# Substitutions in a minibinder against the Rieske iron-sulfur subunit

The target was the Rieske iron-sulfur subunit of the cytochrome bc1 complex from Actinomycetota.

Target sequence: MSAVGGAGGGRTAVADVDASAPVGTVVPAELDGLPVTVVRHEGGWVVVDDECTHAACPFGADGEVFDGHVLACNCHGSEFDLRTGEVLLGPAERALTVRALAVVEGRLVVAGDGPADRP

Starting binder sequence: GPEEVKMELREDISEFGIEIESLFKMFESGELSIEEFLERAERVDERMRRRIEEARQLPFDDNESIVILKRRLEKLYERFMEGRRAVARLA

Predicted starting complex, target first:
């Protein structure tokens, strides 16, 4: 089948990573041409924008998983809940956008096509 | 209890993080001279060192989260001092 309607564009593939990688794994990646960070937390794999919402520090360099599900930014100490994106501790004030990842053919991809297209 | 100690340390980290960022932003924008920056940085240094010493005496060292939070406060201080030294070399 030719790639009608979806040819070559809009791919959601992210970093190749061993699906058995432990909680706390933090991997820089790219999604739709933008830098993102892939994180393994106790609830599974997620992707977030690479930049902390406070001061744009890269999570790939300065992020740390804490308490199984918290993403701490070690630049200024903000904390985020990886299950919801909610700020748990400032100085950040805006939530992260957190998107669940699934393993498809050995790659981590954004789970669910519909949720990303709708509010 | 341990939850109060955790909250106290988390608030310390957050409050110092805000202050440190503001200080460096004011320097980078030109709002502070090198001398003004170093003067303010000295006061931040004094307060952070005092707080780190106080934190070392907080109880619950068998609580993994508290140990991690104490380390995170020290990491924040190390980053601050690294940036401060970089500015001092411009003087």
């Amino acid at each position: 089948m030719s790639a009608v309607g979806g040819a070559g564009g809009g791919r959601t593939a992210v970093a190749d990573v061993d699906a058995s990688a432990p909680v706390g794994t933090v991997v820089p990646a790219e999604l739709d041409g933008l830098p993102v960070t892939v994180v393994r937390h106790e609830g599974g794999w997620v992707v977030v924008d690479d930049e902390c919402t406070h001061a744009a520090c890269p999570f790939g360099a300065d992020g740390e998983v804490f308490d199984g599900h918290v993403l701490a930014c070690n630049c200024h100490g903000s904390e985020f809940d990886l299950r919801t994106g909610e700020v748990l501790l400032g100085p950040a004030e805006r939530a992260l956008t957190v998107r669940a990842l699934a393993v498809v053919e050995g790659r981590l991809v954004v789970a669910g096509d519909g949720p990303a297209d709708r509010p | 209890g341990p939850e109060e100690v955790k909250m106290e340390l988390r608030e310390d980290i957050s409050e110092f993080g805000i202050e440190i960022e503001s200080l460096f932003k004011m320097f980078e924008s030109g709002e502070l001279s090198i001398e003004e920056f170093l003067e303010r940085a000295e006061r931040v240094d004094e307060r952070m060192r005092r707080r780190i010493e106080e934190a070392r005496q907080l109880p619950f060292d068998d609580n993994e989260s508290i140990v991690i939070l104490k380390r995170r406060l020290e990491k924040l201080y190390e980053r601050f001092m690294e940036g401060r030294r970089a500015v001092a070399r411009l003087a």

All structures and binding outcomes described here are computational predictions, and none was measured in an assay.

## Trial 1: R72E

R72E was a probable impairment relative to the starting design, which remained the current lead. Binder R72, in helix 3, had formed a salt bridge with target E79 and a hydrogen bond to the backbone of target G77. The variant could not be placed on the target with confidence, plausibly because glutamate brought a negative charge to an acidic partner.

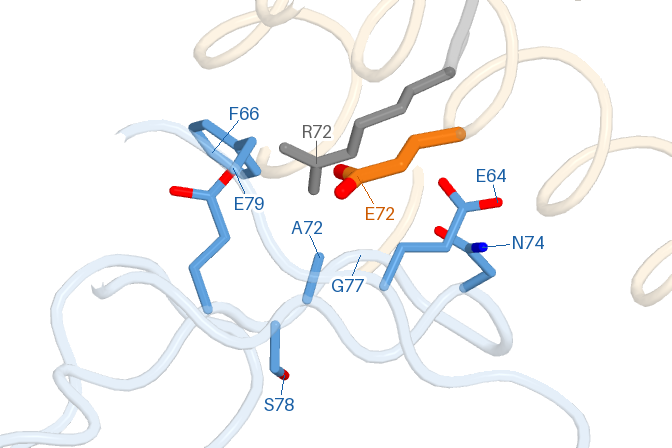
R72E near target G77 and E79, with the old side chain in gray, the new one in orange and target residues in blue. These views use one predicted model apiece and draw its polar contacts as dashes; only those that persist from model to model count as bonds in the text.

## Trial 2: R72D

Swapped into the current lead, R72D weakened predicted binding and was set aside. Again no reliable complex emerged. Aspartate is shorter than glutamate but equally charged, so the likely problem was the same: an acid could not replace arginine opposite target E79.

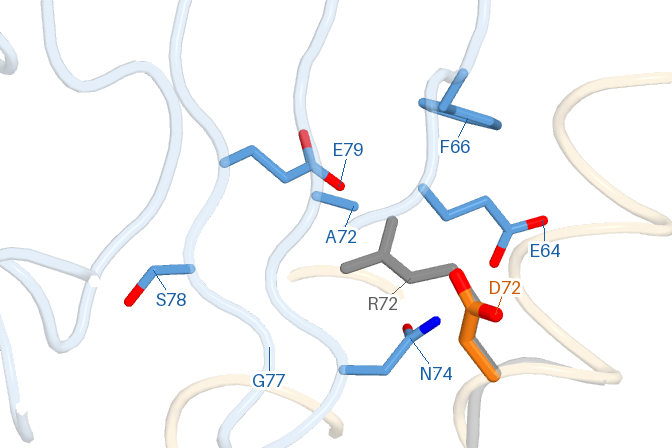
R72D laid onto the earlier design's pose, near target N74, G77 and E79.

## Trial 3: E21Y

The affinity of the E21Y variant was estimated to be far higher than that of the current lead. Binder E21, in helix 1, had rested against target H54 and hydrogen-bonded to it. Tyrosine gave up that bond but packed across target H54, A55 and H76. Its broad ring probably suited this histidine-rich loop surface, enough to outweigh the loss of the contacts that binder I13 and R72 had made with target G77. The variant became the current lead.

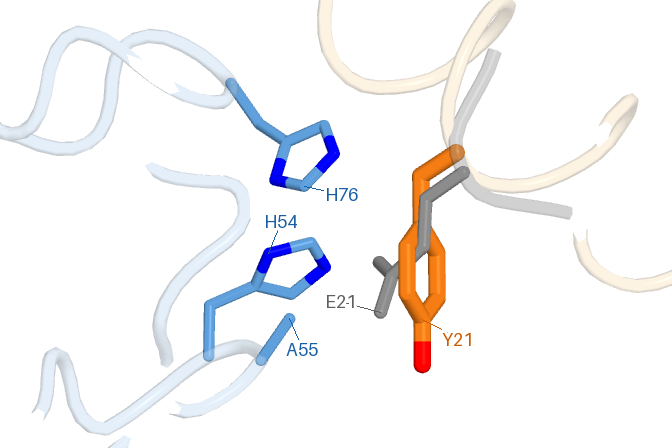
E21Y beside target H54, A55 and H76.

## Trial 4: K75V

One would expect K75V to bind about as tightly as the current lead, and it was not kept. Binder K75, in helix 3, had formed a salt bridge with target E64, whereas valine only grazed target N74. Binder R72 also lost its packing against target A72. The bridge appeared dispensable, perhaps because binder R71 also paired with target E64.

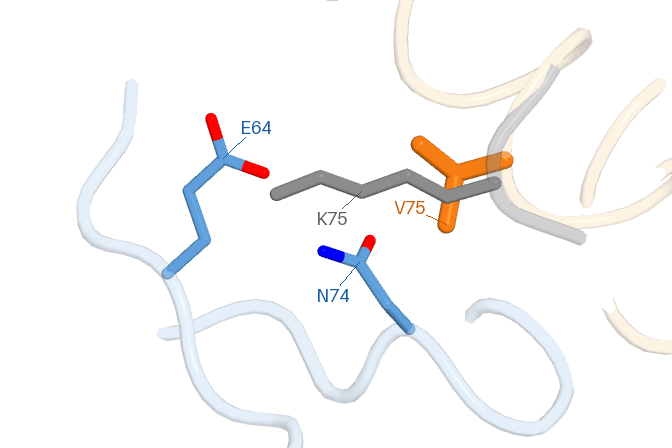
K75V near target E64 and N74.

## Trial 5: I13T

I13T was probably a wash and was not adopted. At this helix 1 position, isoleucine and threonine alike only brushed target H76 and G77, which may explain why a smaller, more polar side chain was tolerated. Elsewhere, binder K6 and S65 gained contacts with target D67, while binder E3 came close to that like-charged residue.

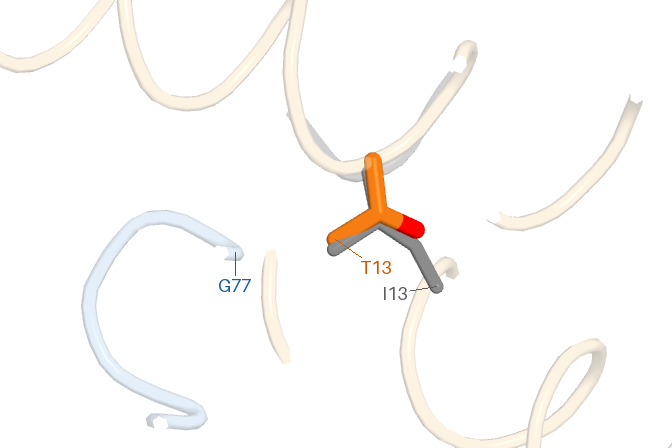
I13T beside target G77.

## Trial 6: Y21D/F60Y/L76I

Introduced together, Y21D/F60Y/L76I left predicted binding about the same, and the current lead stood. Binder D21 hydrogen-bonded to target H54 but lost the tyrosine's packing on target A55 and H76. In helix 3, binder I76 settled against target N74, C75 and H76, which leucine had only skimmed, and binder K75 gained packing on target N74. Binder loop position 60 made no lasting contact in either form. Gains may have offset losses, but the trial did not separate them.

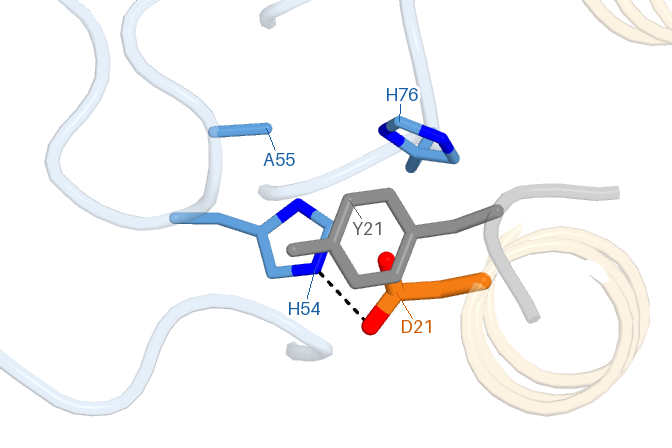
Y21D beside target H54, A55 and H76.

## Trial 7: G17E/R71T/R79M

The estimated affinity of G17E/R71T/R79M fell far below that of the current lead, and the variant was dropped without yielding a dependable pose. In helix 3, binder R71 and R79 had formed salt bridges with target E64 and D62, respectively. Both charges were removed, while an acid replaced binder G17, which had lain just within reach of target H76. A poorer charge match was a plausible cause, though no single substitution could be blamed.

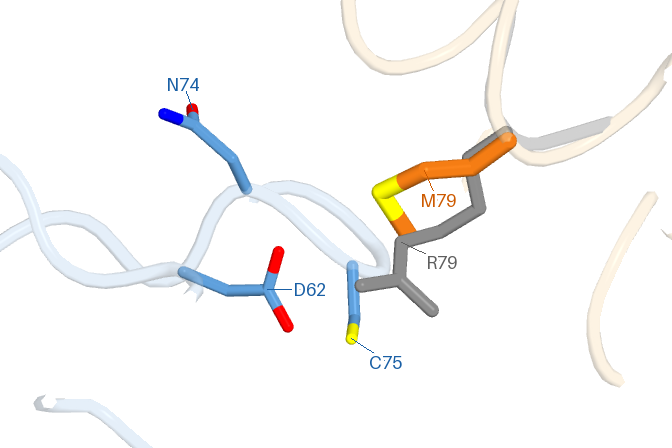
R79M laid onto the earlier design's pose, near target D62, N74 and C75.

## Trial 8: R10K/I68E/R71Y

R10K/I68E/R71Y would be expected to bind far more weakly than the current lead, and it was rejected. Its position on the target was uncertain. Binder R10 had packed on target F66 and paired with target E79, binder I68 had packed on target E64 and F66, and binder R71 had paired with target E64. Lysine preserved the charge at position 10, but the other substitutions put an acid near target E64 and removed a countercharge, a combination that was probably unfavorable.

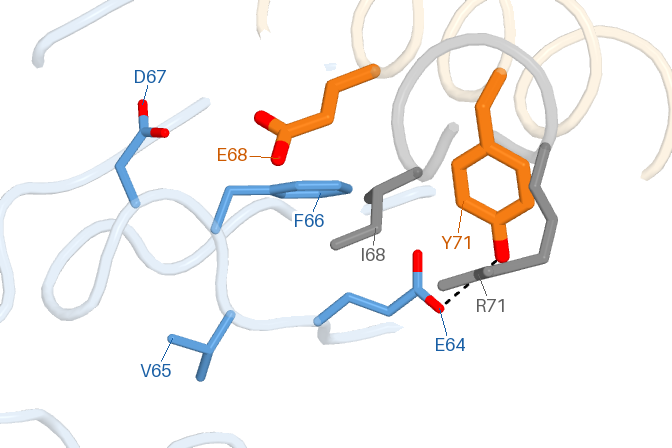
I68E and R71Y near target E64, V65, F66 and D67.

## Trial 9: R72E

R72E, now made in the design carrying Y21, was a probable severe impairment and was discarded. Here binder R72 had packed on target A72, hydrogen-bonded to target N74 and kept its salt bridge with target E79. Glutamate once more left the complex unresolved. The arginine's hydrogen-bond partner differed between the two backgrounds, so the charge pairing seemed the likelier common requirement.

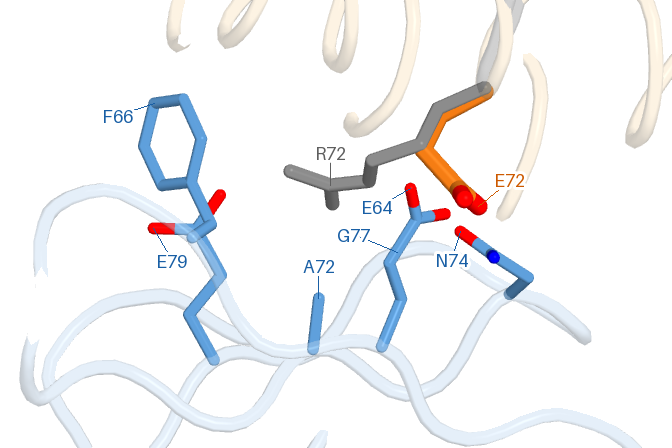
R72E laid onto the earlier design's pose, near target A72, N74 and E79.

## Trial 10: G17A/L69N/R79A

Placed in the current lead, G17A/L69N/R79A sharply reduced predicted binding and was not retained. No trustworthy pose was obtained. Asparagine put a polar amide where binder L69 had packed on target F66, and alanine removed the side chain with which binder R79 had reached target D62 and C75. Either could have mattered, as could the added methyl at binder position 17, near target H76. As in trial 7, positions 17 and 79 changed together, leaving their effects entangled.

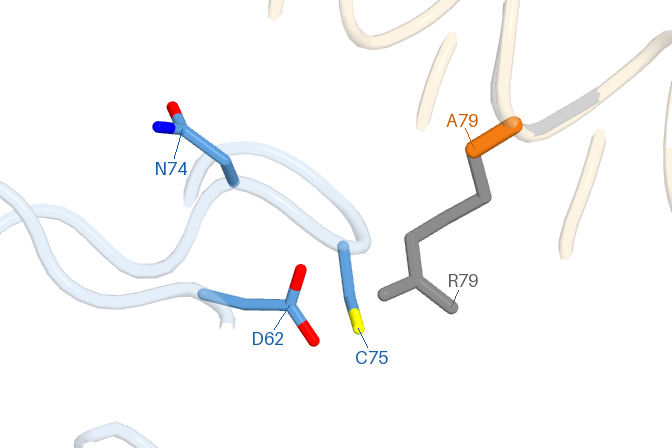
R79A laid onto the earlier design's pose, near target D62, N74 and C75.

## Trial 11: S14Y

The affinity of S14Y was estimated to be much lower than that of the current lead, which was kept. Binder S14, in helix 1, had packed on target L89 and hydrogen-bonded to the backbone of target G90. Tyrosine packed on both but lost the bond. Binder I13 and R72 regained contact with target G77, while binder K6 lost its salt bridge with target D67. These shifts suggested that the ring disturbed a fit suited to a small hydroxyl side chain.

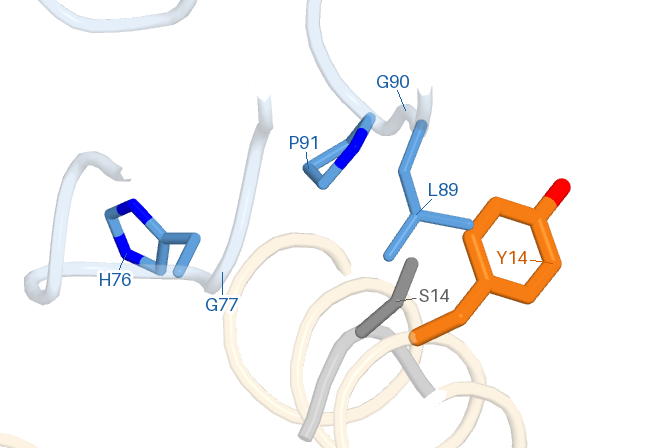
S14Y near target L89, G90 and P91.

## Trial 12: Y21W/L69Y/L76Q

One would expect Y21W/L69Y/L76Q to bind far less tightly than the current lead, and it went no further. Binder W21 packed on and hydrogen-bonded to target H54 but no longer covered target A55 and H76. Binder Y69 kept the contact with target F66 and added a hydrogen bond to target E79, while binder Q76, like leucine, made only glancing contacts. Binder R10 and I13 gained contacts too. The contacts did not readily explain so large a decline, although the bulkier rings may have fitted poorly.

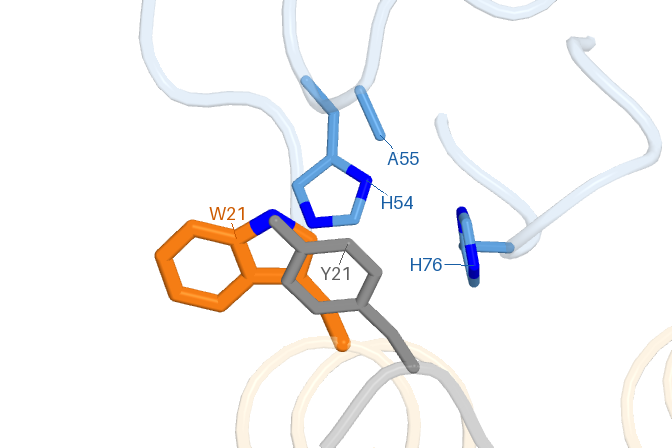
Y21W beside target H54, A55 and H76.

## Trial 13: E11L

E11L was a probable improvement and became the current lead. Binder E11, in helix 1, had made no persistent contact, and leucine only lightly touched target L89. So marginal a contact hardly explained the gain. Removing a negative charge near an acidic target may have helped, as may leucine's strong preference for helices.

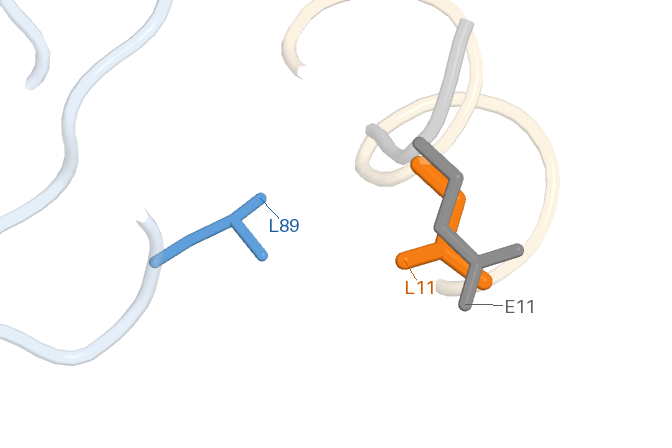
E11L beside target L89.

## Trial 14: I18A/L69V/R84V

Swapped into the current lead, I18A/L69V/R84V strengthened predicted binding, and all three substitutions were carried forward. Binder A18 still packed on target P91, and binder V69 on target F66, while position 84 in helix 3 stayed out of steady contact. Binder K6 gained packing on target D67, binder E3 drew near the same acid, and binder R72 lost packing on target E64. Smaller side chains may have let the helices seat more comfortably, but no one substitution could be credited.

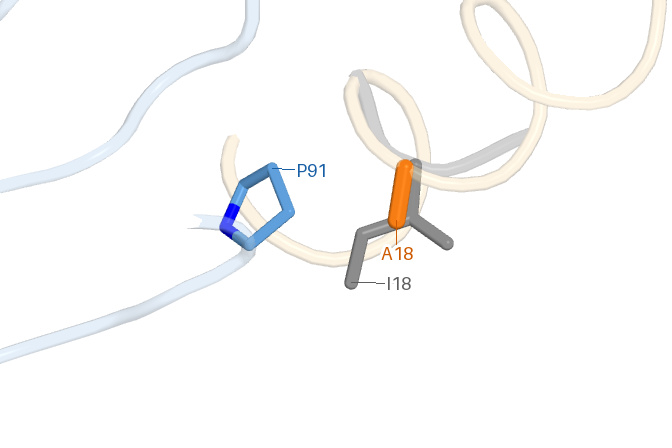
I18A beside target P91.

## Trial 15: L76I

The estimated affinity of L76I was close to that of the current lead, so leucine stayed. Binder L76 had skimmed target N74, C75 and H76, whereas isoleucine packed on target N74. The two isomers appeared interchangeable here, which cautioned against crediting L76I with offsetting Y21D in trial 6.

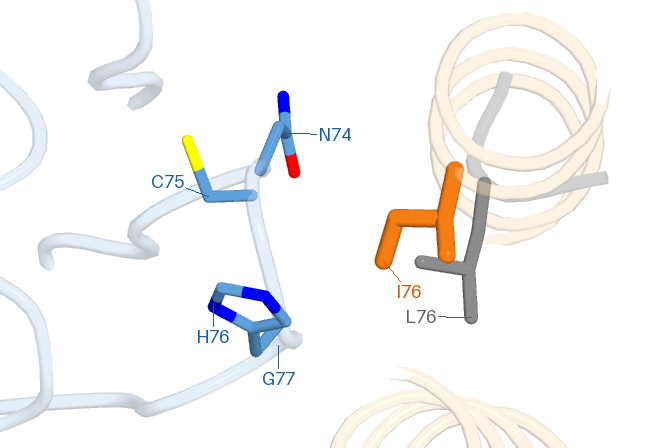
L76I near target N74, C75, H76 and G77.

## Trial 16: G1S/Y21D/R79K

G1S/Y21D/R79K would be expected to bind more weakly than the current lead, and it was passed over. Binder position 1 had no stable contact before or after, and binder K79 preserved arginine's interactions with target D62 and C75. Binder D21 hydrogen-bonded to target H54 and packed on target H54 and H76, but lost target A55. Losing the ring was a possible cause, although Y21D had been tolerated in trial 6 and lysine might have been a weaker partner than arginine.

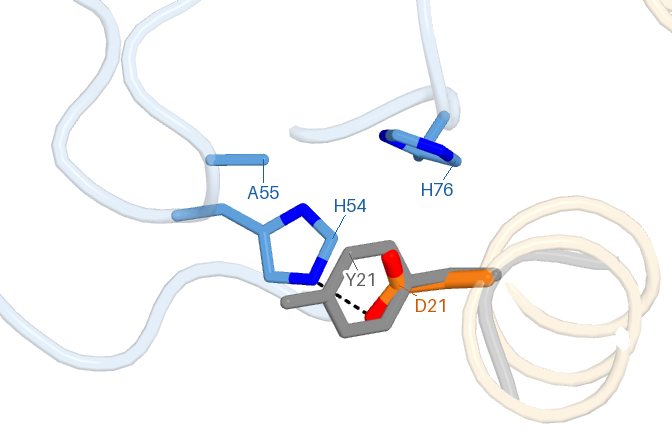
Y21D near target H54, A55 and H76.

## Trial 17: K6E/L11M/A18V

K6E/L11M/A18V was a probable major impairment and was not adopted. Binder K6, in helix 1, had formed a salt bridge with target D67. Glutamate set like charges side by side instead, and binder S65 lost its hydrogen bond to the backbone of target D67. Binder M11 still grazed target L89, and binder V18 still packed on target P91. The charge reversal was the most evident suspect, but it was not tested alone.

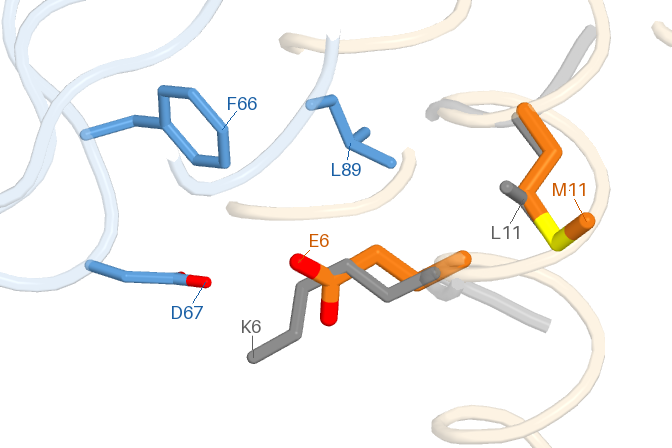
K6E and L11M near target F66, D67 and L89.

## The best design

The best design came from trial 14 and carried E11L/I18A/E21Y/L69V/R84V. It was predicted to bind far better than the starting design, with a confidently modelled interface.

Final binder sequence: GPEEVKMELRLDISEFGAEIYSLFKMFESGELSIEEFLERAERVDERMRRRIEEARQLPFDDNESIVIVKRRLEKLYERFMEGVRAVARLA

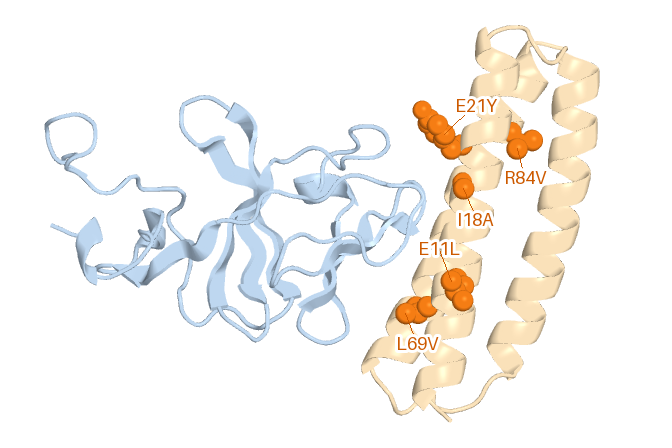
The whole final complex, with the target in pale blue, the binder in pale orange and side chains that differ from the start as orange spheres.

## What the target wants from a binder

The predictions favored positive side chains facing the target's acids. The firmest case was binder R72 opposite target E79, where acidic replacements always lowered predicted binding. Binder K6, R10, R71 and R79 paired with target D67, E79, E64 and D62, respectively, and appeared worth keeping, although each was changed only in combination. The charge of binder K75 seemed optional.

In helix 1, the predictions favored tyrosine over the original glutamate at position 21, spanning target H54, A55 and H76. They also favored serine at position 14, bonded to the backbone of target G90, and leucine at position 11. Compact nonpolar residues served at binder A18 against target P91 and at binder I68 and V69 against target F66, with binder S65 hydrogen-bonding to target D67 nearby. Binder positions 13 and 76 tolerated modest changes.

The predictions argued most directly against an acid at binder position 72 and a bulky ring at position 14. On the weaker evidence of combined substitutions, they also disfavored acids at positions 6, 17 and 68, polar or bulky residues at position 69, and loss of charge at positions 71 and 79.